# Reading a nanobody's interface with the toxin CcdB

The starting design is a 126-residue nanobody that rests all three CDR loops on the toxin CcdB from Sphingomonadaceae.

Target sequence: MARFDVYRLSDGALALDCQADFLDEISTRFIAPLLPPGDAPPANGHLNPIFEVDGERLVMVTQFATAVRAAELKRRIISLDYEHLRIIRAIDVLTGSG

Starting design: QVQLVETGGGLVQPGGSLRLSCTASGFTSFILSSRWVRQAPGKGLEWLSGIHVFFGFLTYADSVKGRFTISRDNAKNTLYLQMNSLQPDDTAVYFCAAKVYDEEKDYKVSAYLDYWGQGTQVTVSS

Predicted complex (target, then binder):
Amino acid sequence: MARFDVYRLSDGALALDCQADFLDEISTRFIAPLLPPGDAPPANGHLNPIFEVDGERLVMVTQFATAVRAAELKRRIISLDYEHLRIIRAIDVLTGSG
Amino acid sequence: QVQLVETGGGLVQPGGSLRLSCTASGFTSFILSSRWVRQAPGKGLEWLSGIHVFFGFLTYADSVKGRFTISRDNAKNTLYLQMNSLQPDDTAVYFCAAKVYDEEKDYKVSAYLDYWGQGTQVTVSS
């Protein structure tokens, strides 16, 4: 389990793990939803970056970030670590730091 | 087979209200998300509103925000669209659609199947 890994939840939804690696002992993970554009609100600048994952476009819906139990993160799909600057900026926009 | 059936369409006067229903049957997997889309005469498809089941959020197109309300009754497996303040340019065929997780394709990011109903006609006229 690593920061910026993408997980498939039990109902098929995609979650981006945004929690720092040194906090792996906490029983919860801070995640943001990744949704196809047709299922997401209109993207809002840097708050909602769009990523290409396996040829599919996915919107990070940062304003709906939530905590899930670590056990909900069953299947790792891919890492978005190479997009870390855009992900961090989105979180900073949400929190007023960016 | 998954089947989506829309009901509740009909003729209504300008300023009137209608509630559309979309009943889902035959699902063996969870519905991930559902949405309403319309097609006016001679026009393309227009996305109106959506609901994401796991994350629990609702979305609306600007053209219907404040007039239309999407909701879901999980016990009846039914999606609703409450349409208020209807005007002649709301005349269209209204479709519901659902995205369902396909466990057989879970090796792909886009492991979803998209299902559509047959549509229900809404006509707003004097």
């Amino acid at each position: 389990m690593a920061r910026f890994d993408v997980y498939r939840l039990s109902d098929g939804a995609l979650a981006l793990d945004c929690q720092a690696d040194f906090l792996d002992e906490i029983s919860t993970r801070f995640i943001a939803p990744l949704l196809p554009p047709g299922d997401a609100p209109p993207a809002n600048g840097h708050l909602n970056p769009i990523f290409e994952v396996d040829g599919e476009r996915l919107v990070m819906v940062t304003q709906f970030a939530t905590a899930v139990r670590a056990a909900e993160l069953k299947r790792r799909i891919i890492s978005l670590d190479y997009e870390h600057l855009r992900i961090i900026r989105a979180i900073d926009v949400l929190t007023g730091s960016g | 087979q998954v089947q989506l059936v829309e009901t509740g369409g009909g003729l209504v006067q300008p300023g009137g209200s209608l509630r559309l229903s979309c009943t889902a049957s035959g699902f063996t997997s969870f519905i991930l998300s559902s949405r309403w889309v319309r097609q006016a005469p001679g026009k393309g498809l227009e996305w109106l509103s959506g609901i994401h089941v796991f994350f629990g959020f609702l979305t609306y197109a600007d053209s219907v925000k404040g007039r239309f309300t999407i909701s879901r009754d999980n016990a009846k497996n039914t999606l609703y669209l409450q349409m208020n303040s209807l005007q002649p340019d709301d005349t269209a065929v209204y479709f519901c659609a659902a995205k369902v997780y396909d466990e057989e394709k879970d090796y792909k990011v886009s492991a979803y199947l998209d299902y559509w109903g047959q549509g229900t006609q809404v006509t707003v006229s004097s």

Numbering is sequential along each chain, with no antibody scheme. CDR1 lies by the target's D11 and A13, CDR2 covers a hydrophobic patch around the target's I31, P33, L35 and F64, and CDR3 hydrogen-bonds to R8 on a target strand. Every structure and binding outcome here is predicted from a modelled interface, not measured.

Each round mutates the parent sequence, meaning the best binder so far.

## Round 1: F55L and D106E

Q: True or false: relative to the parent sequence, F55L with D106E would favor binding.

A: False; the pair is predicted to disfavor it. In the parent, F55 in CDR2 touches the target's L9, A13, I31 and P33, and D106 in CDR3 forms a salt bridge with the target's R75. The variant cannot be placed reliably, so its contacts offer no explanation.

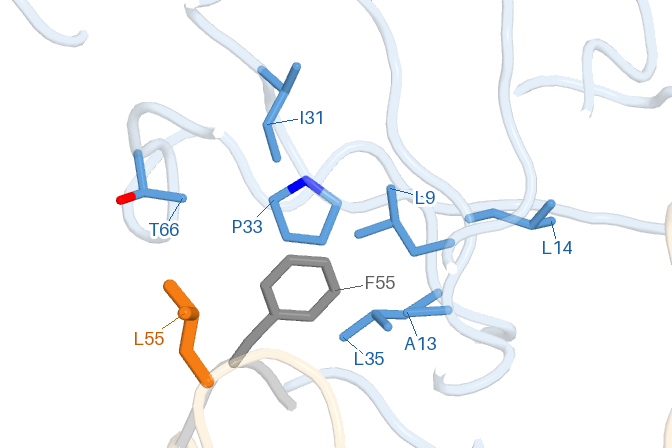
F55L near the target's L9, I31 and P33, with the old side chain gray, the new one orange and target residues blue. Dashes in these pictures mark polar contacts in a single prediction; the text goes by what most predictions agree on, which may be fewer bonds.

## Round 2: Y101V

Q: Would the nanobody bind better or worse after Y101V?

A: Neither; predicted binding is similar, and the parent stays. This CDR3 valine still reaches the target's R8 and G12 but not D11. Elsewhere, polar contacts are both gained and lost, perhaps balancing out.

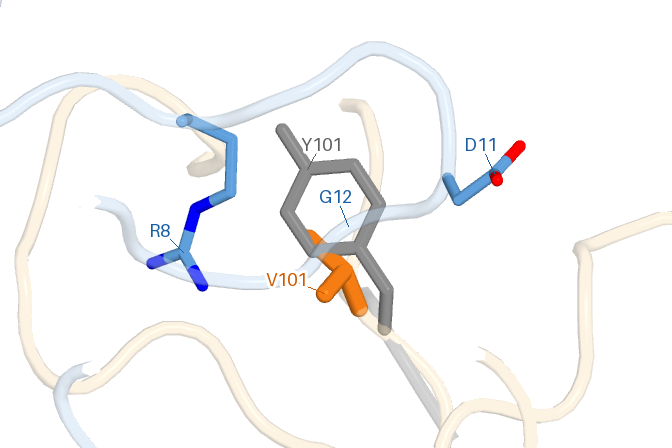
Y101V beside the target's R8, D11 and G12.

## Round 3: Y101F

Q: Does the Y101F variant retain less affinity than the parent sequence?

A: No, it is predicted to hold more, and Y101F is carried forward. Without its hydroxyl, the ring still lies against the target's R8, D11 and G12. The binder's K99 gains a salt bridge to the target's D39, while the binder's D106 and Y107 add contacts with the target's R8 and R75, suggesting a better-seated CDR3.

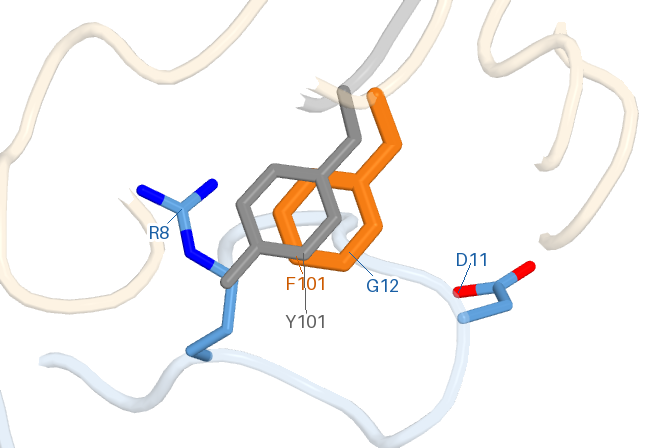
Y101F beside the target's R8, D11 and G12.

## Round 4: F57W

Q: True or false: F57W would favor binding to CcdB.

A: False; it is expected to disfavor binding. This CDR2 side chain keeps the target's F64 and reaches P41 and V61, but leaves L35. The larger ring may fit the hydrophobic patch poorly.

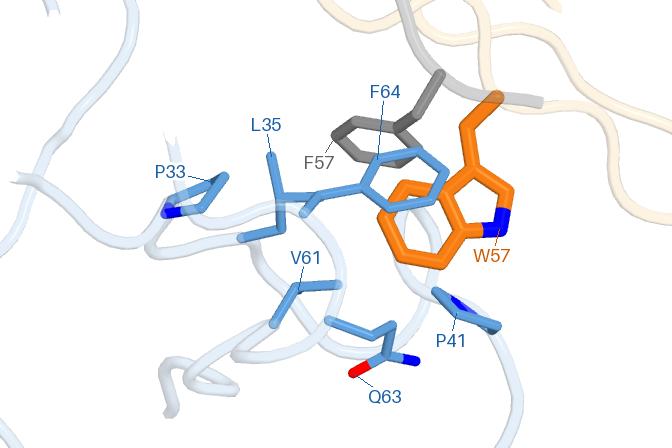
F57W among the target's L35, P41, V61 and F64.

## Round 5: F101H

Q: Would binding be better or worse after F101H?

A: Worse, by prediction. Histidine hydrogen-bonds to the target's R8 but loses D11, and the binder's D106 trades its backbone hydrogen bond to that arginine for a salt bridge. A nonpolar ring seems to suit this site best.

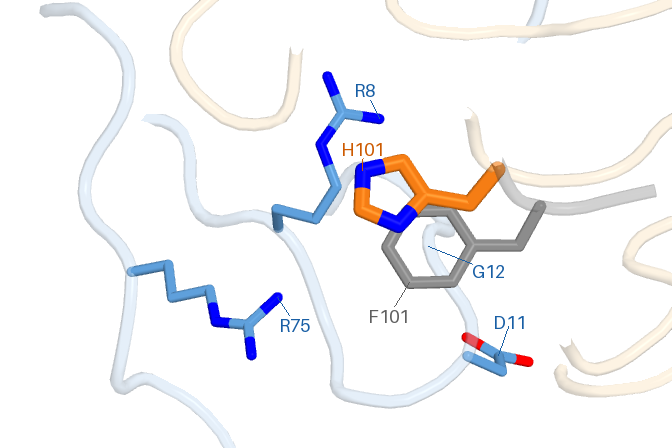
F101H near the target's R8, D11 and G12.

## Round 6: F54R

Q: Does the F54R variant retain less affinity than its parent?

A: No, its predicted affinity is far higher, and F54R is kept. Phenylalanine at this CDR2 position touches the target's L9, D11 and V68. Arginine instead forms salt bridges with D11 in a target loop and E72 in a target helix, so the gain probably comes from giving this acidic spot a positively charged partner.

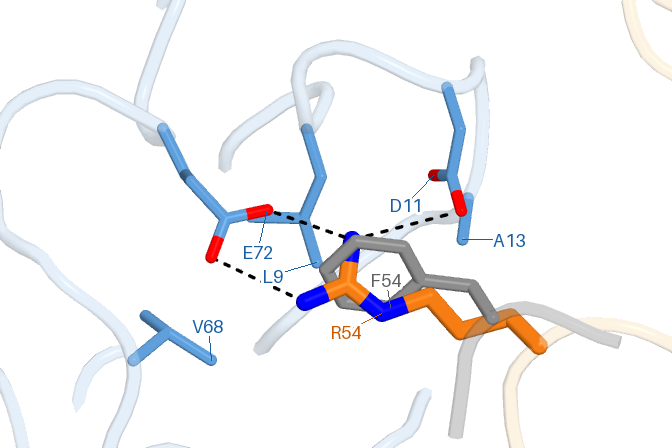
F54R near the target's L9, D11, V68 and E72.

## Round 7: D106E

Q: True or false: D106E alone would favor binding.

A: False; computed binding is about the same, so D106 stays. Glutamate preserves the backbone hydrogen bond to the target's R8 and the salt bridge with R75. Its added packing against R75 brings no evident benefit.

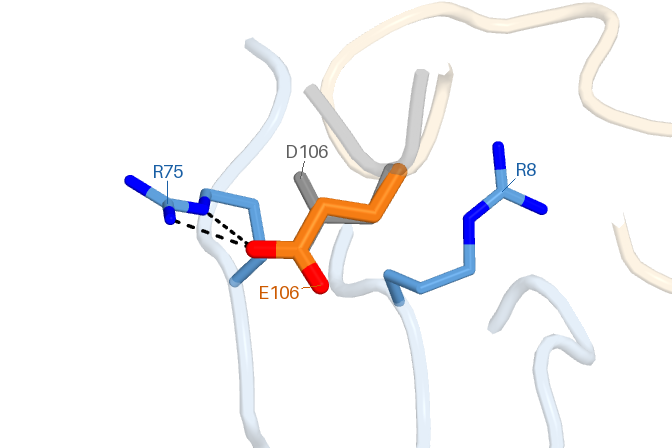
D106E beside the target's R8 and R75.

## Round 8: V109T

Q: Would the nanobody bind better or worse after V109T?

A: Neither; it is predicted to be similar, and V109 remains. Threonine keeps this CDR3 position's backbone hydrogen bond to the target's R8 and its contact with E56, while losing V53, D54 and L58. The backbone may matter more here than the packing.

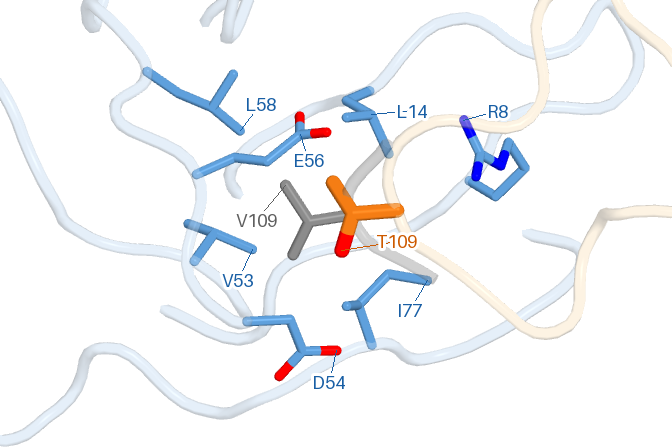
V109T among the target's R8, V53, E56 and L58.

## Round 9: F55L

Q: Does the F55L variant retain less affinity than the parent sequence?

A: Yes, it is predicted to retain less. Leucine keeps the target's P33 and picks up F64, but gives up A13 and I31. The broad phenyl ring apparently covers these strand residues better.

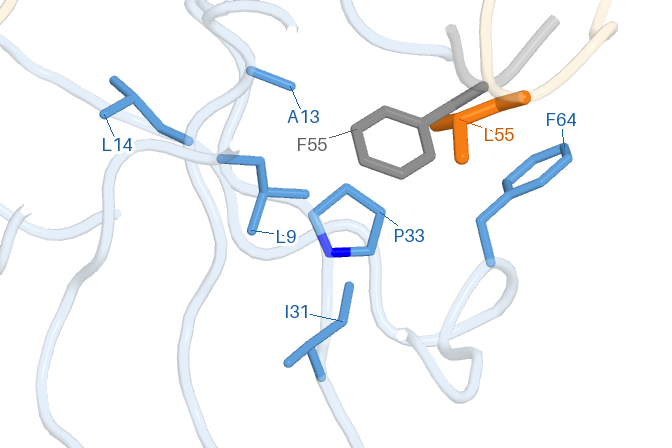
F55L near the target's A13, I31, P33 and F64.

## Round 10: F30I and S33G

Q: True or false: F30I with S33G would favor binding.

A: False; modelled binding weakens. In CDR1, isoleucine still meets the target's D11, while glycine loses serine's faint contact with the target's D39. A missing ring or a looser loop could be responsible, but the mutations cannot be separated.

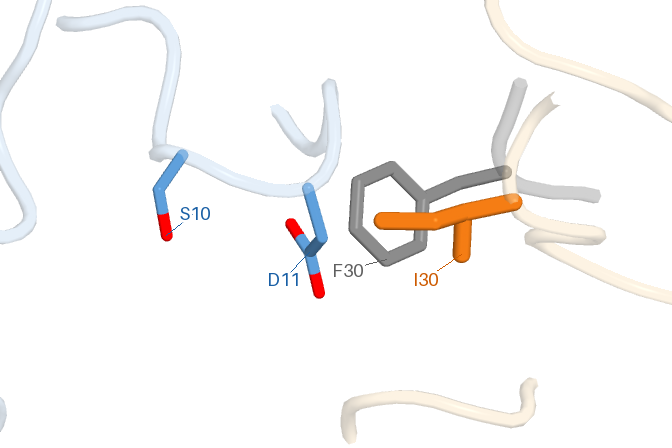
F30I beside the target's S10 and D11.

## Round 11: F57W alongside R54

Q: Now that it carries R54, would the nanobody bind better or worse after F57W?

A: It is again predicted to bind worse. Tryptophan holds the target's P41 and F64 but once more loses L35, which suggests that this contact matters.

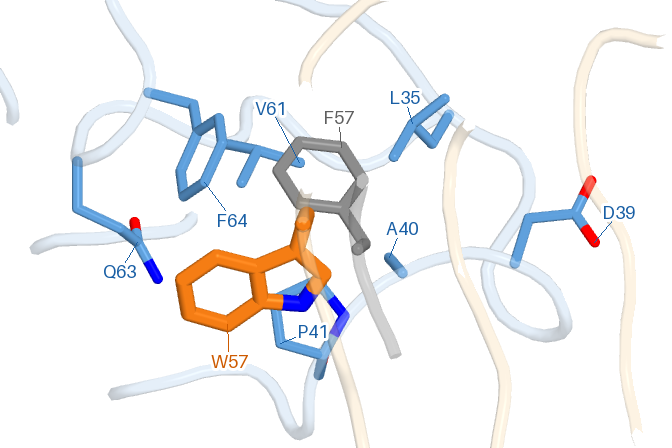
F57W among the target's L35, P41 and F64.

## Round 12: L32R

Q: Does the L32R variant retain less affinity than its parent?

A: Yes, far less by prediction. Leucine in CDR1 rests on the target's G12, whereas arginine lies against D11 and hydrogen-bonds to its backbone. These contacts do not explain so large a drop, though a second positive charge near the binder's R54 may be costly.

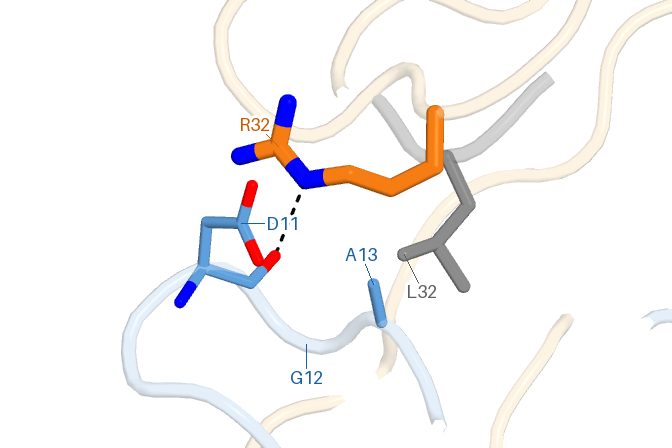
L32R beside the target's D11, G12 and A13.

## Round 13: H52W

Q: True or false: relative to the parent sequence, H52W would favor binding.

A: False; it is computed to disfavor binding. This CDR2 position keeps the target's L35 and adds D39. The bulky ring may crowd that aspartate, which pairs with the binder's K99.

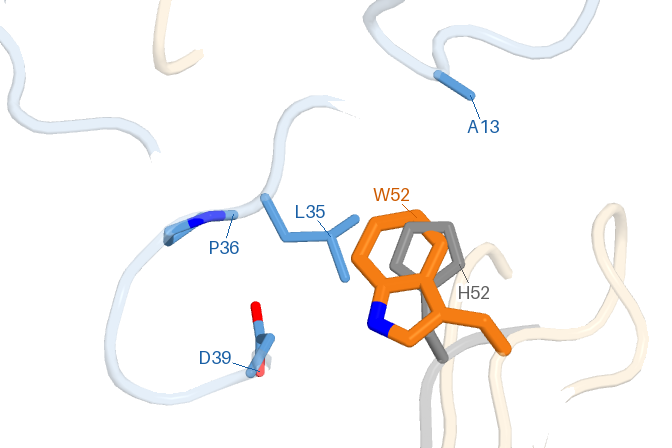
H52W near the target's L35, P36 and D39.

## Round 14: R54N and K99R

Q: Would binding be better or worse after R54N with K99R?

A: Worse, according to the prediction. Asparagine hydrogen-bonds to the target's D11 but forfeits the salt bridges to D11 and E72, while arginine at 99 preserves the bridge to the target's D39. The lost charge is the likelier cause, although neither mutation is tested alone.

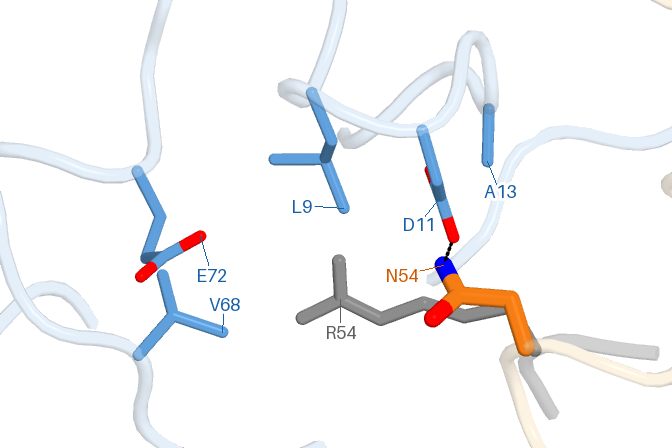
R54N near the target's D11 and E72.

## Round 15: F57E

Q: Does the F57E variant retain less affinity than the parent sequence?

A: Yes, it is expected to retain less. Glutamate touches the target's P41 and F64 but, like tryptophan, loses L35. Placing a charge on this greasy surface probably adds a penalty for shedding water.

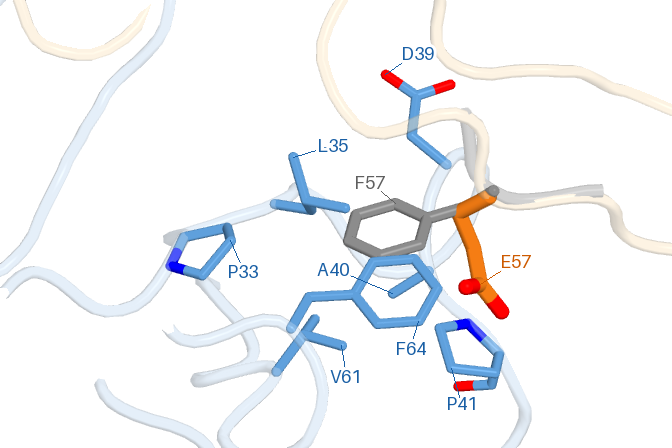
F57E among the target's L35, P41 and F64.

## Round 16: D106Y

Q: True or false: D106Y would favor binding.

A: False; predicted binding is essentially unaffected, and the parent stands. Tyrosine replaces the salt bridge to the target's R75 with packing and keeps the backbone hydrogen bond to R8. The negative charge therefore looks replaceable.

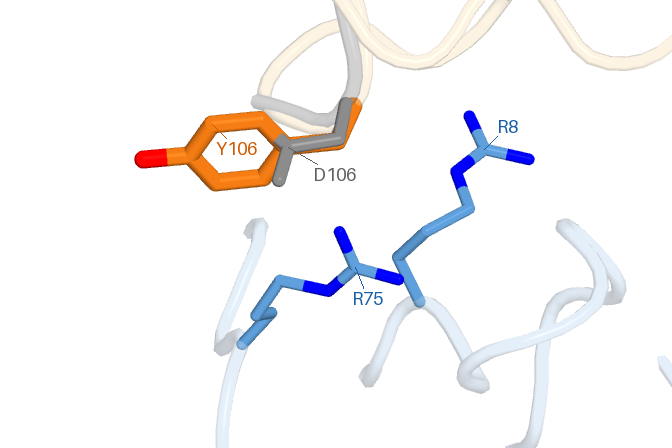
D106Y beside the target's R8 and R75.

## Round 17: K99G

Q: Would the nanobody bind better or worse after K99G?

A: Worse, in the model. Glycine loses this CDR3 lysine's salt bridge to the target's D39 and makes no lasting contact. The binder's R35 pairs with that aspartate instead, apparently without making up the loss.

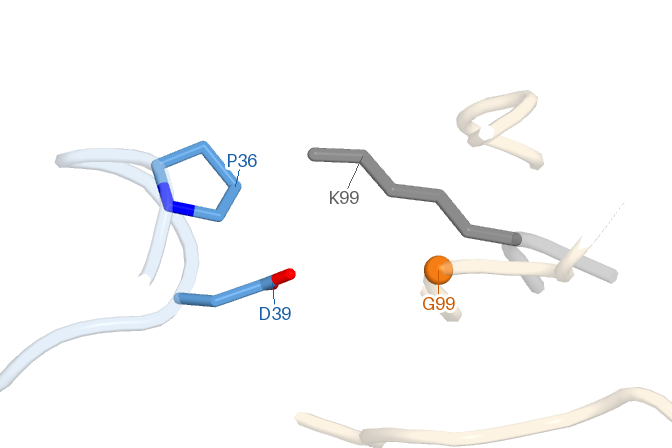
K99G near the target's P36 and D39.

## Round 18: K108V

Q: Does the K108V variant retain less affinity than its parent?

A: No, it is predicted to retain about the same, and K108 stays. This CDR3 position holds the target's R8 through a backbone hydrogen bond, which valine also makes.

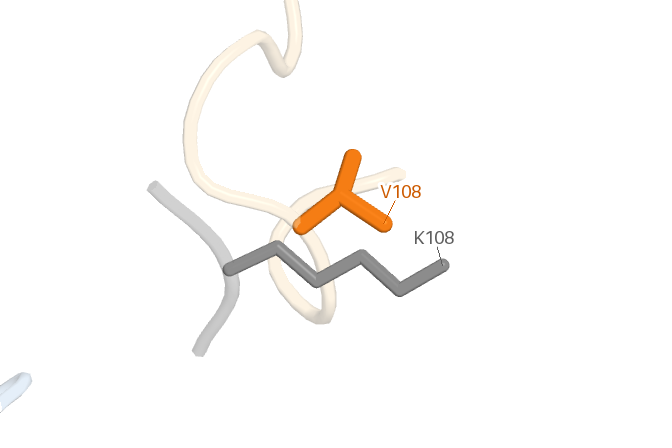
K108V, with no target residue close enough to be drawn.

## Round 19: F57I and S110N

Q: True or false: F57I with S110N would favor binding.

A: True; predicted binding improves, and both are kept. Isoleucine retains the target's L35, P41 and F64 and adds P33 and V61, while asparagine in CDR3 touches the target's E56 as serine does. A snugger fit at 57 is plausible, but neither mutation can be credited alone.

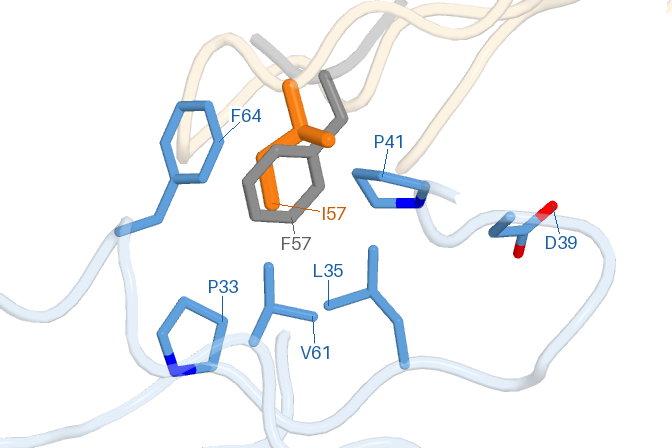
F57I among the target's P33, L35, P41, V61 and F64.

## The resulting design

The best design carries F54R, F57I, Y101F and S110N. It is predicted to bind far better than the start, with a confidently modelled interface.

Final sequence: QVQLVETGGGLVQPGGSLRLSCTASGFTSFILSSRWVRQAPGKGLEWLSGIHVRFGILTYADSVKGRFTISRDNAKNTLYLQMNSLQPDDTAVYFCAAKVFDEEKDYKVNAYLDYWGQGTQVTVSS

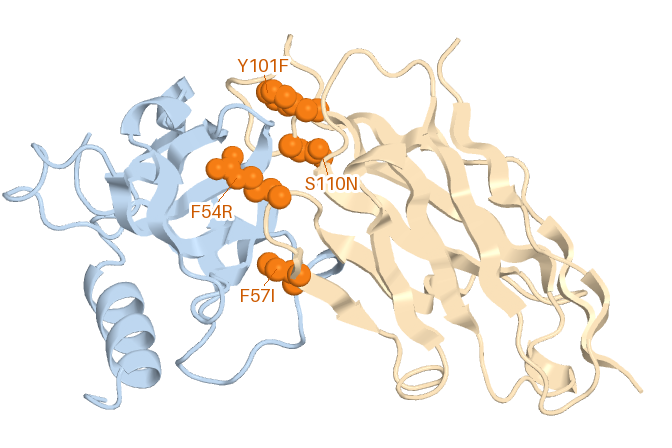
The final complex, with the target pale blue, the binder pale orange and side chains that differ from the start as orange spheres.

## What CcdB wants from a binder

The predictions favor precisely placed positive charges: arginine at binder position 54 for the target's D11 and E72, and lysine at 99 for its D39. On the hydrophobic patch they favor phenylalanine at 55 and a nonpolar residue at 57 that keeps the target's L35, such as isoleucine, tested only with N110.

Around the target's R8, they favor phenylalanine at binder position 101 and backbone hydrogen bonds from 106, 108 and 109, where the side chains appear more forgiving.

They disfavor tryptophan at 52 or 57, glutamate at 57, leucine at 55, histidine at 101, glycine at 99 and, most strongly, arginine at 32.